# Substitutions in a minibinder against an FeS cluster biogenesis protein

The target was an FeS cluster biogenesis domain-containing protein from Bacillales, or possibly one domain of it. Its binding site combined hydrophobic side chains, an acidic helix and a strand with accessible backbone.

Target sequence: MNIRVTPSAKEALQNVEQNQMIQLSFDRGSCDIVNTIYEMKIISKRSLQPYEKVVTVEDLEFIVDDDMEEVYDNELVIDHAAGAFVFKNHNQIFNNRVGLRYINS

Starting minibinder, 81 residues: SELSPEESEAYREHDRINARTKELMRRVQDLFFELKRSRGRDGERIRRELERAIREAEEFLRRNRYPGLFRVFMRRLRALQ

The two are predicted to dock like this:
Amino acid sequence: MNIRVTPSAKEALQNVEQNQMIQLSFDRGSCDIVNTIYEMKIISKRSLQPYEKVVTVEDLEFIVDDDMEEVYDNELVIDHAAGAFVFKNHNQIFNNRVGLRYINS
Amino acid sequence: SELSPEESEAYREHDRINARTKELMRRVQDLFFELKRSRGRDGERIRRELERAIREAEEFLRRNRYPGLFRVFMRRLRALQ
């Protein structure tokens, strides 16, 4: 999976620390799939599940899985505009109002 | 992080598409769990409703270029036991 982070999104993510990761995957086992599809969860570094992998972009570590690769067609641009994060690629906008959620581990 | 008038219109169009997508997928999700709780004749009615909801959601997403989203959604939903 290829991830690009625009300068404005990088600025909006400036509070993510080097000991943190950004989870992009669904919560497997969650009954609320619809509300969690396009969420960035900021977590403390942890061991990966077997179905997870890390994509590193500059100093940011993203946790992805095969489901997310299929949702984004292996290409994701993370932008920030009008007070919200935007998930898109060169062909389409996936979601223009993606939230950022800090999670205690 | 200001949007041009053209960008604002594109984002509003996407908001409408995204709102409809969530609505359709939520109906599929709700019917899926209602079917799992159901029995007998209610189960048959709910199954038919679910099948219609799945077809409507799949068609809408195909038209509006969310490839993979509905497949992953259905795969995750069906994996819940």

The binder's first helix lay against target I93–R97 and C31–N35, while its third helix reached target F26, D67 and E70. Nothing here was measured experimentally: all structures and binding effects were computational predictions. Each step applied substitutions to the parent sequence, meaning the best design so far, and was judged against it.

1. K22F+R65G seemed to help predicted binding and gave the new parent sequence. In the binder's first helix, K22 had touched only target V34, whereas F22 also reached I37 and Y38, hydrophobic neighbours that suit an aromatic ring. In the binder's loop, G65 replaced a glancing contact with a backbone hydrogen bond to target Q92. Either change could have contributed.

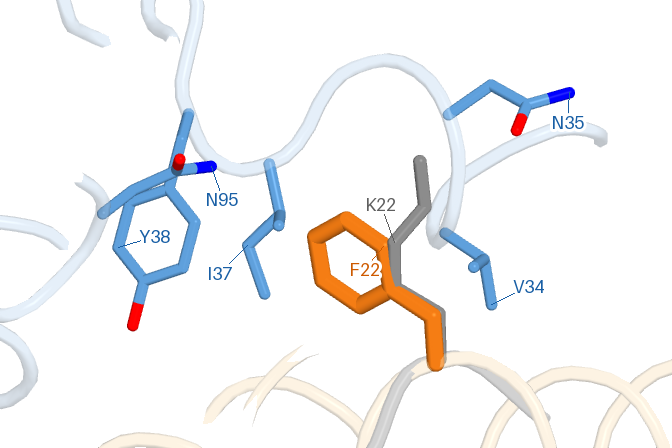
K22F beside target V34, I37 and Y38, with the old side chain gray, the new one orange and target residues blue. The close-ups each come from a single predicted structure, whose polar contacts are dashed; the discussion ignores those that don't recur across predictions.

2. R76Y+L80T left modelled binding about as it was, and was not kept. Binder Y76 preserved arginine's packing, but replaced a salt bridge to target D67 and a like-charge approach to R28 with hydrogen bonds to both. Lost attraction and relieved repulsion may have balanced. Binder T80 gave up leucine's packing against target G29 and S30.

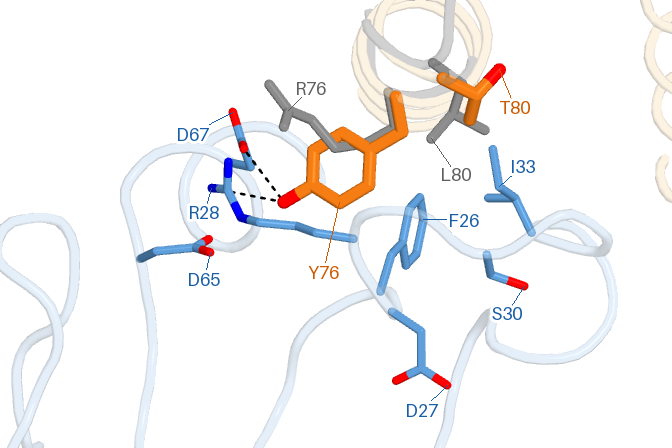
R76Y+L80T near target F26, R28, S30, I33 and D67.

3. For A10R+Q29H+R71Y, the model indicated impaired binding. Binder Y71 lost the salt bridge to target E70, and binder H29 exchanged hydrogen bonds to the backbone of target I33 and V34 for bonding to C31. Either loss could have mattered, while binder position 10 still only grazed target I93.

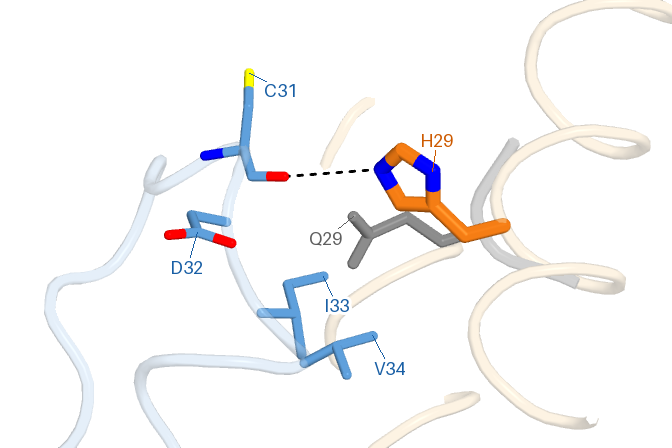
Q29H beside target C31, D32, I33 and V34.

4. With N18F+Q29L+V72K, predicted target engagement fell sharply. No reliable bound arrangement emerged, so only the old contacts offered clues. Binder V72 had nestled among target F26, D67, E70 and V71, where a long, charged lysine may have fitted poorly despite the nearby acids. Leucine also could not reproduce the side-chain hydrogen bonds of binder Q29.

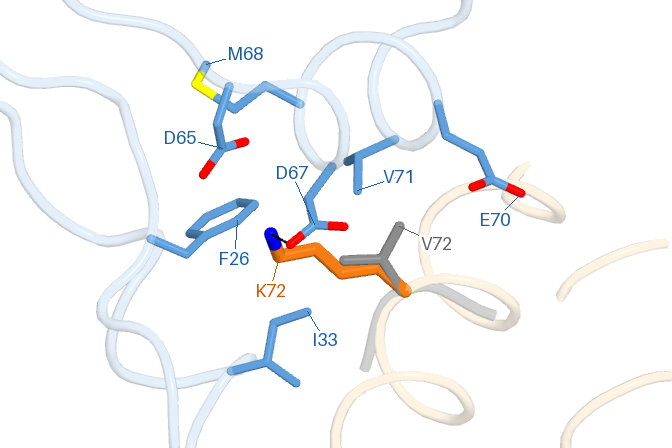
V72K with target F26, D67, E70 and V71.

5. G68W+R75Y greatly underperformed the parent sequence in the prediction. Both new rings found packing, binder W68 against target V71 and F94, and binder Y75 against target D67 and V71. However, the salt bridges to target D67 and E70 disappeared, suggesting that added bulk was a poor exchange for charge pairing.

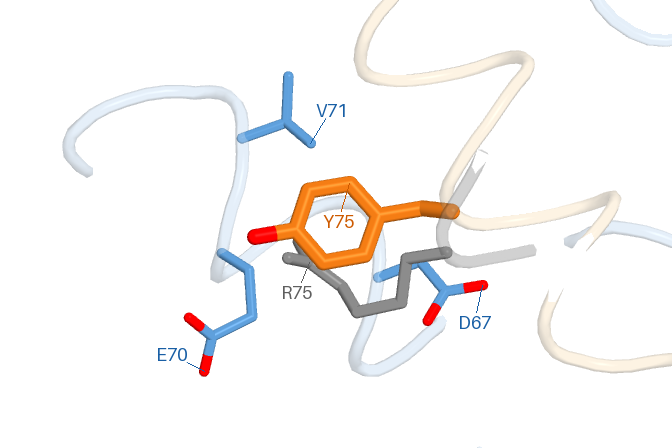
R75Y near target D67, E70 and V71, with the old binder laid onto the new pose.

6. A10E+N18Q+G68K appeared to benefit modelled binding, and all three entered the parent sequence. Each position had previously only brushed the target. Now binder E10 rested against target I93, the longer amide of binder Q18 hydrogen-bonded to target N95, and binder K68 formed a salt bridge with target D73. Another positive charge plausibly suited that acidic region, though no substitution was tested alone.

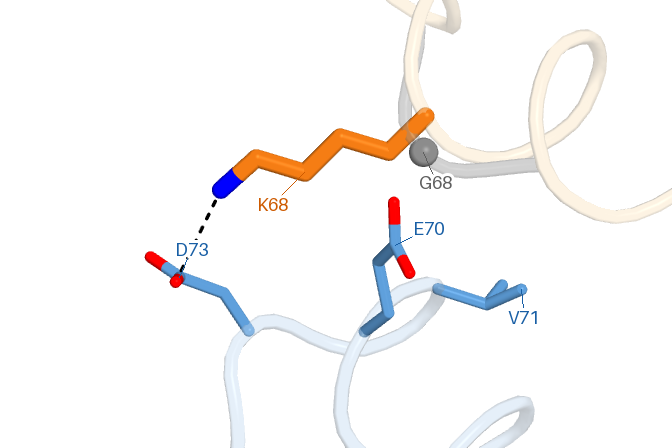
G68K beside target E70, V71 and D73.

7. F22I+L80I made little difference to predicted binding, so the parent sequence stayed. Binder position 22 shifted its packing from target V34 to Y38, and binder position 80 from target G29 and S30 to C31 and I33. Both remained hydrophobic, perhaps trading one adequate fit for another.

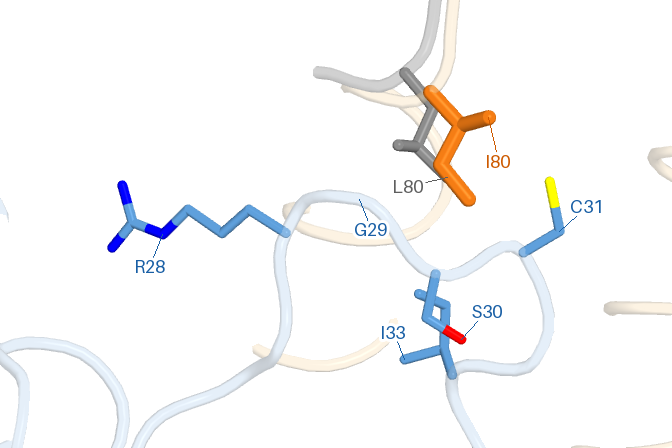
L80I near target G29, S30, C31 and I33.

8. The computed result for D15S+R75E was weaker binding. Binder S15 kept the hydrogen bond to target N96 but lost the salt bridge to R97. Reversing the charge at binder position 75 removed its salt bridges and placed an acid near target D67, probably turning attraction into repulsion.

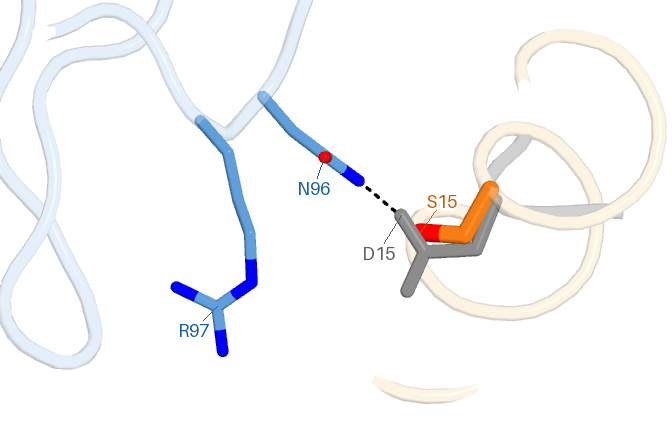
D15S beside target N96 and R97.

9. Y11K+F73Y reduced predicted engagement of the target. Binder Y11 had lain across target V86, I93 and N96; lysine lost that packing and brought a positive charge near target R97. Binder Y73 retained phenylalanine's contacts with target I33 and V34, making Y11K the likelier, though unproven, cause.

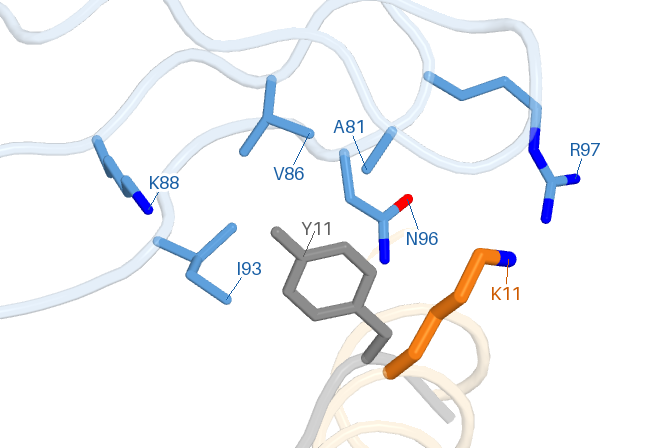
Y11K near target V86, I93, N96 and R97.

10. D15P+R26Y+R75P ranked far below the parent sequence, and the model could not place it with confidence. All three original residues had formed salt bridges, including binder R26 with target D32. Both prolines also fell within binder helices, which they may have disrupted because proline lacks a backbone hydrogen-bond donor.

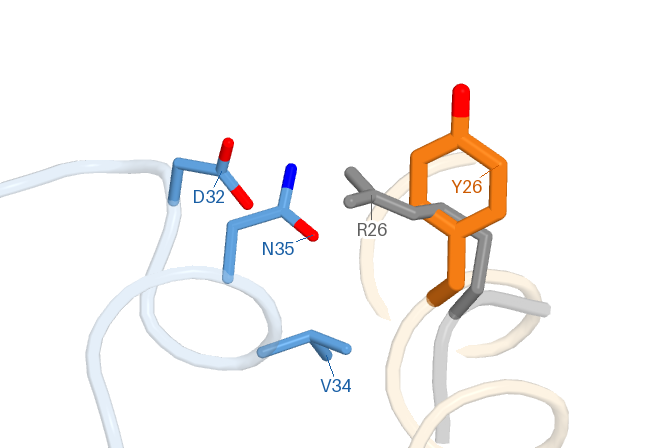
R26Y near target D32, V34 and N35, with the variant laid onto the earlier design's pose.

11. F73L+R76Y seemed to hurt predicted binding. Binder L73 touched target I37 instead of I33 and V34, while binder Y76 again hydrogen-bonded to target R28 and D67. Since R76Y had been tolerated in step 2, losing the ring at binder position 73 was the more plausible cost, although the sequence backgrounds differed.

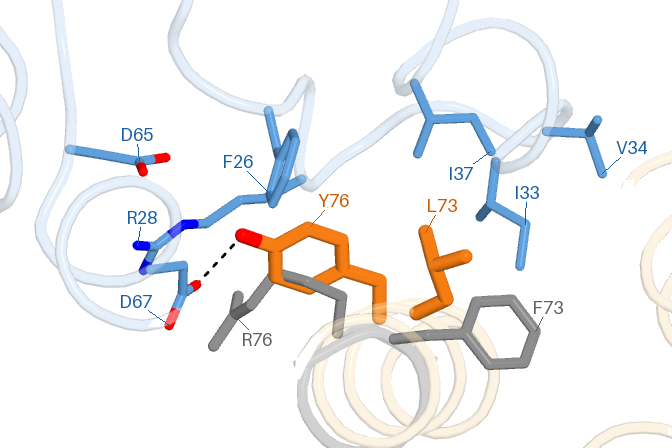
F73L+R76Y among target F26, R28, I33, V34, I37 and D67.

12. What Y66I+R76E did to modelled binding was weaken it severely. Binder E76 gained a salt bridge to target R28, but lost packing against F26 and sat near the like-charged D67. Binder I66 kept contact with target F94 while losing Q92 and I93. The new charge pair apparently could not offset these costs.

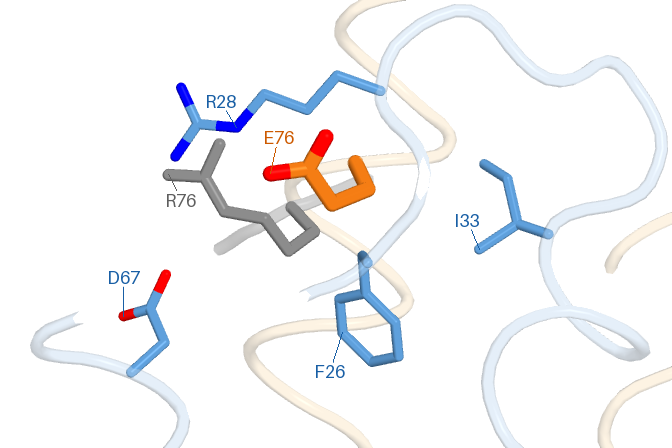
R76E beside target F26, R28, I33 and D67.

13. For G65H+Y66N+R75Y, the model returned poorer binding. The binder's loop lost its hydrogen bonds to target Q92 and I93, along with most of its contact with F94. Binder Y75 found no lasting partner to replace arginine's salt bridges. Two regions loosened together, so their shares remained unclear.

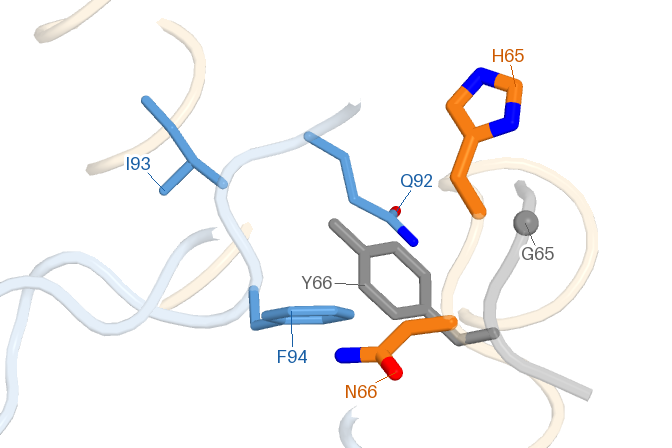
G65H+Y66N beside target Q92, I93 and F94.

14. Predicted target engagement with F33E+Y66F was comparable to that of the parent sequence, which was retained. Binder E33 no longer packed against target C31. Binder F66, lacking tyrosine's hydroxyl, lost the hydrogen bond to target I93 but stayed against F94. The lost contacts therefore looked dispensable.

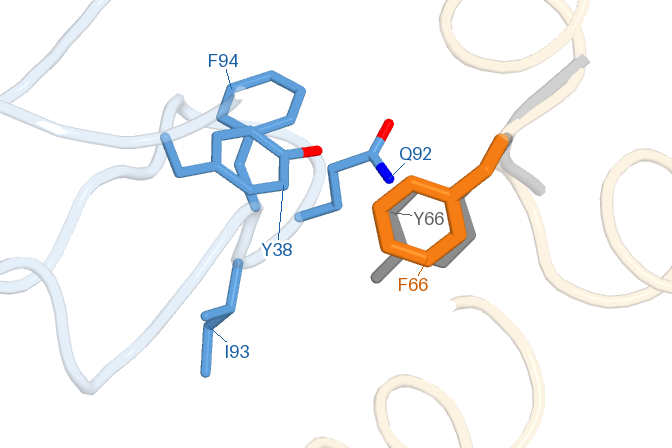
Y66F near target Y38, Q92, I93 and F94.

15. R76K+L77R underperformed the parent sequence in the model. Binder K76 kept the salt bridge to target D67 but stopped packing against R28. Binder R77 hydrogen-bonded to the backbone of target C31, yet brought charge beside hydrophobic I33. That mismatch, or packing lost here and elsewhere, may have outweighed the new bond.

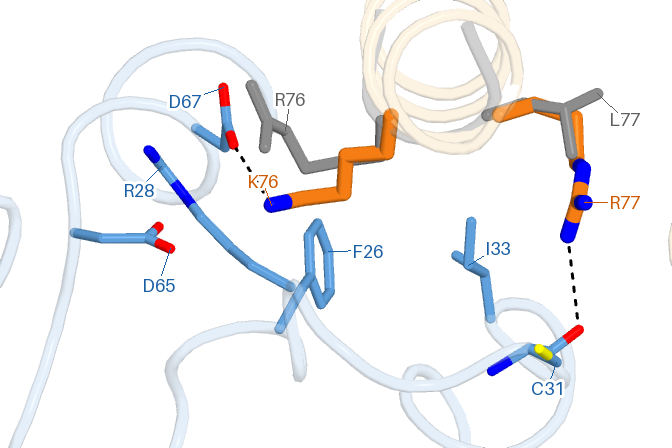
R76K+L77R near target F26, R28, C31, I33 and D67.

16. F22R+K68M appeared to harm computed binding. Binder M68 still lay against target E70 but, being uncharged, lost the salt bridge to D73. Binder R22 contacted target Y38 instead of V34. Removing charge from an acidic region and adding it to a hydrophobic one could both have been costly.

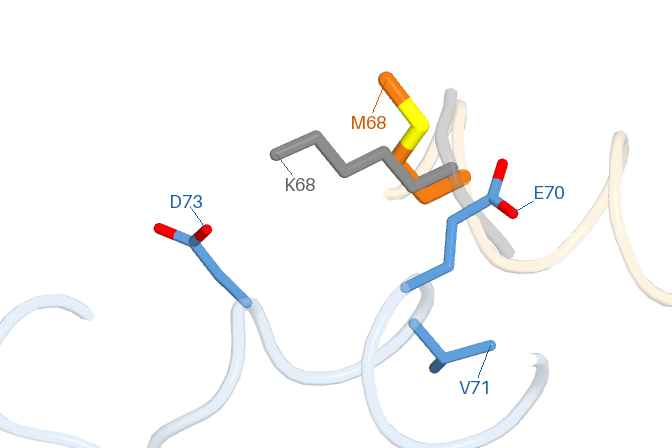
K68M beside target E70, V71 and D73.

17. H14L+Q18F left predicted binding essentially unchanged and was not adopted. Binder L14 lost histidine's hydrogen bonds to the backbone of target I93 and F94. Binder F18 gave up a hydrogen bond to target N95 but spread across I93–N96. Broader packing may have compensated for the missing polar contacts.

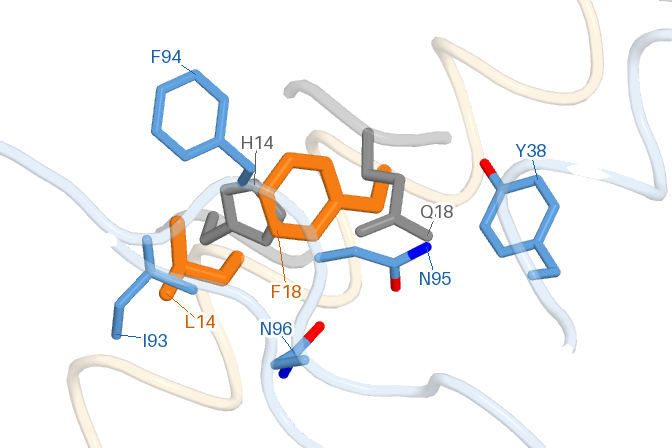
H14L+Q18F near target Y38 and I93–N96.

18. The model's output for H14N+Y66F was improved binding, and this became the parent sequence. Binder N14 kept histidine's hydrogen bonds to the backbone of target I93 and F94 and also reached that of N96. A compact amide, able to both donate and accept, suits exposed backbone. Binder F66 behaved as in step 14, which pointed toward H14N as the source of the gain without isolating it.

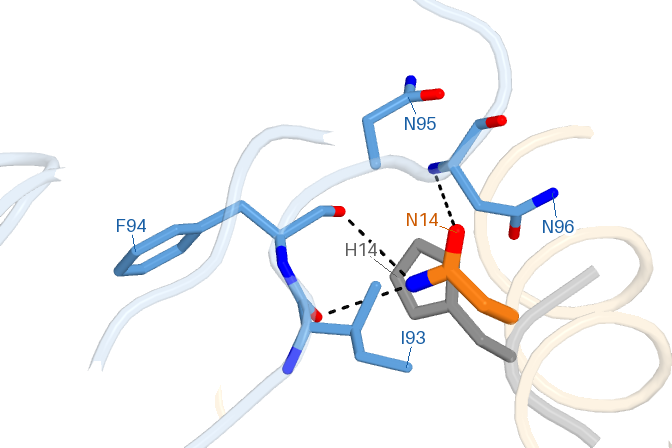
H14N beside target I93, F94, N95 and N96.

19. D15E+F33N gave predicted engagement similar to the parent sequence and was not carried forward. Binder E15 preserved both the negative charge and the hydrogen bond to target N96, and its longer chain rested against R97. Binder N33 only skimmed target C31, again suggesting that this contact mattered little.

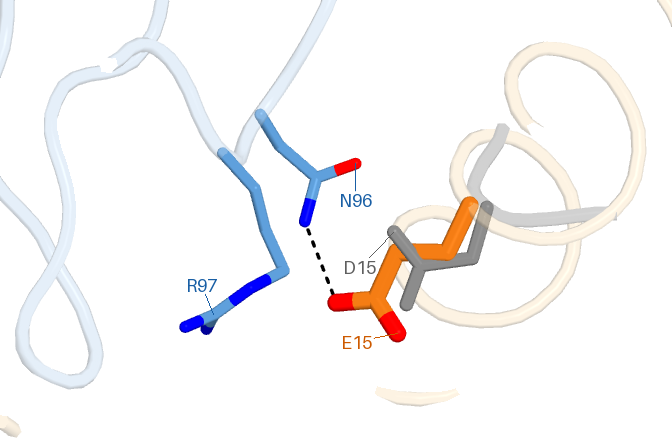
D15E beside target N96 and R97.

The best design came from step 18 and carried A10E+H14N+N18Q+K22F+R65G+Y66F+G68K. Its predicted binding was far better than that of the starting design, and its interface was modelled with confidence.

Final sequence: SELSPEESEEYRENDRIQARTFELMRRVQDLFFELKRSRGRDGERIRRELERAIREAEEFLRRNGFPKLFRVFMRRLRALQ

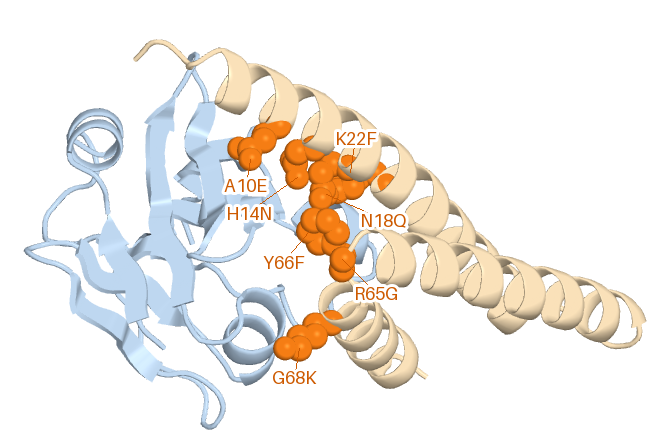
The final complex, with the target pale blue, the binder pale orange and side chains that differ from the start shown as orange spheres.

Along target I93–N96, the predictions favored amides at binder positions 14 and 18, flanked by aromatic rings at 11 and 66, with glycine at 65. Facing target D67, E70 and D73, they favored positive residues: binder K68, R71, R75 and R76, although tyrosine was tolerated at 76 in one combination. Around target F26, I33 and V34, they favored hydrophobic binder V72, F73 and L77, with binder Q29 bonding to the target backbone. A hydrophobic residue also seemed preferable at binder position 22, though the final contacts did not explain why. Binder positions 33 and 80 appeared more permissive.

Because substitutions were always combined, these preferences remained inferences. The predictions generally disfavored removing positive charge opposite the acidic patch, replacing well-packed hydrophobic residues with charged ones, and putting proline into the contacting helices.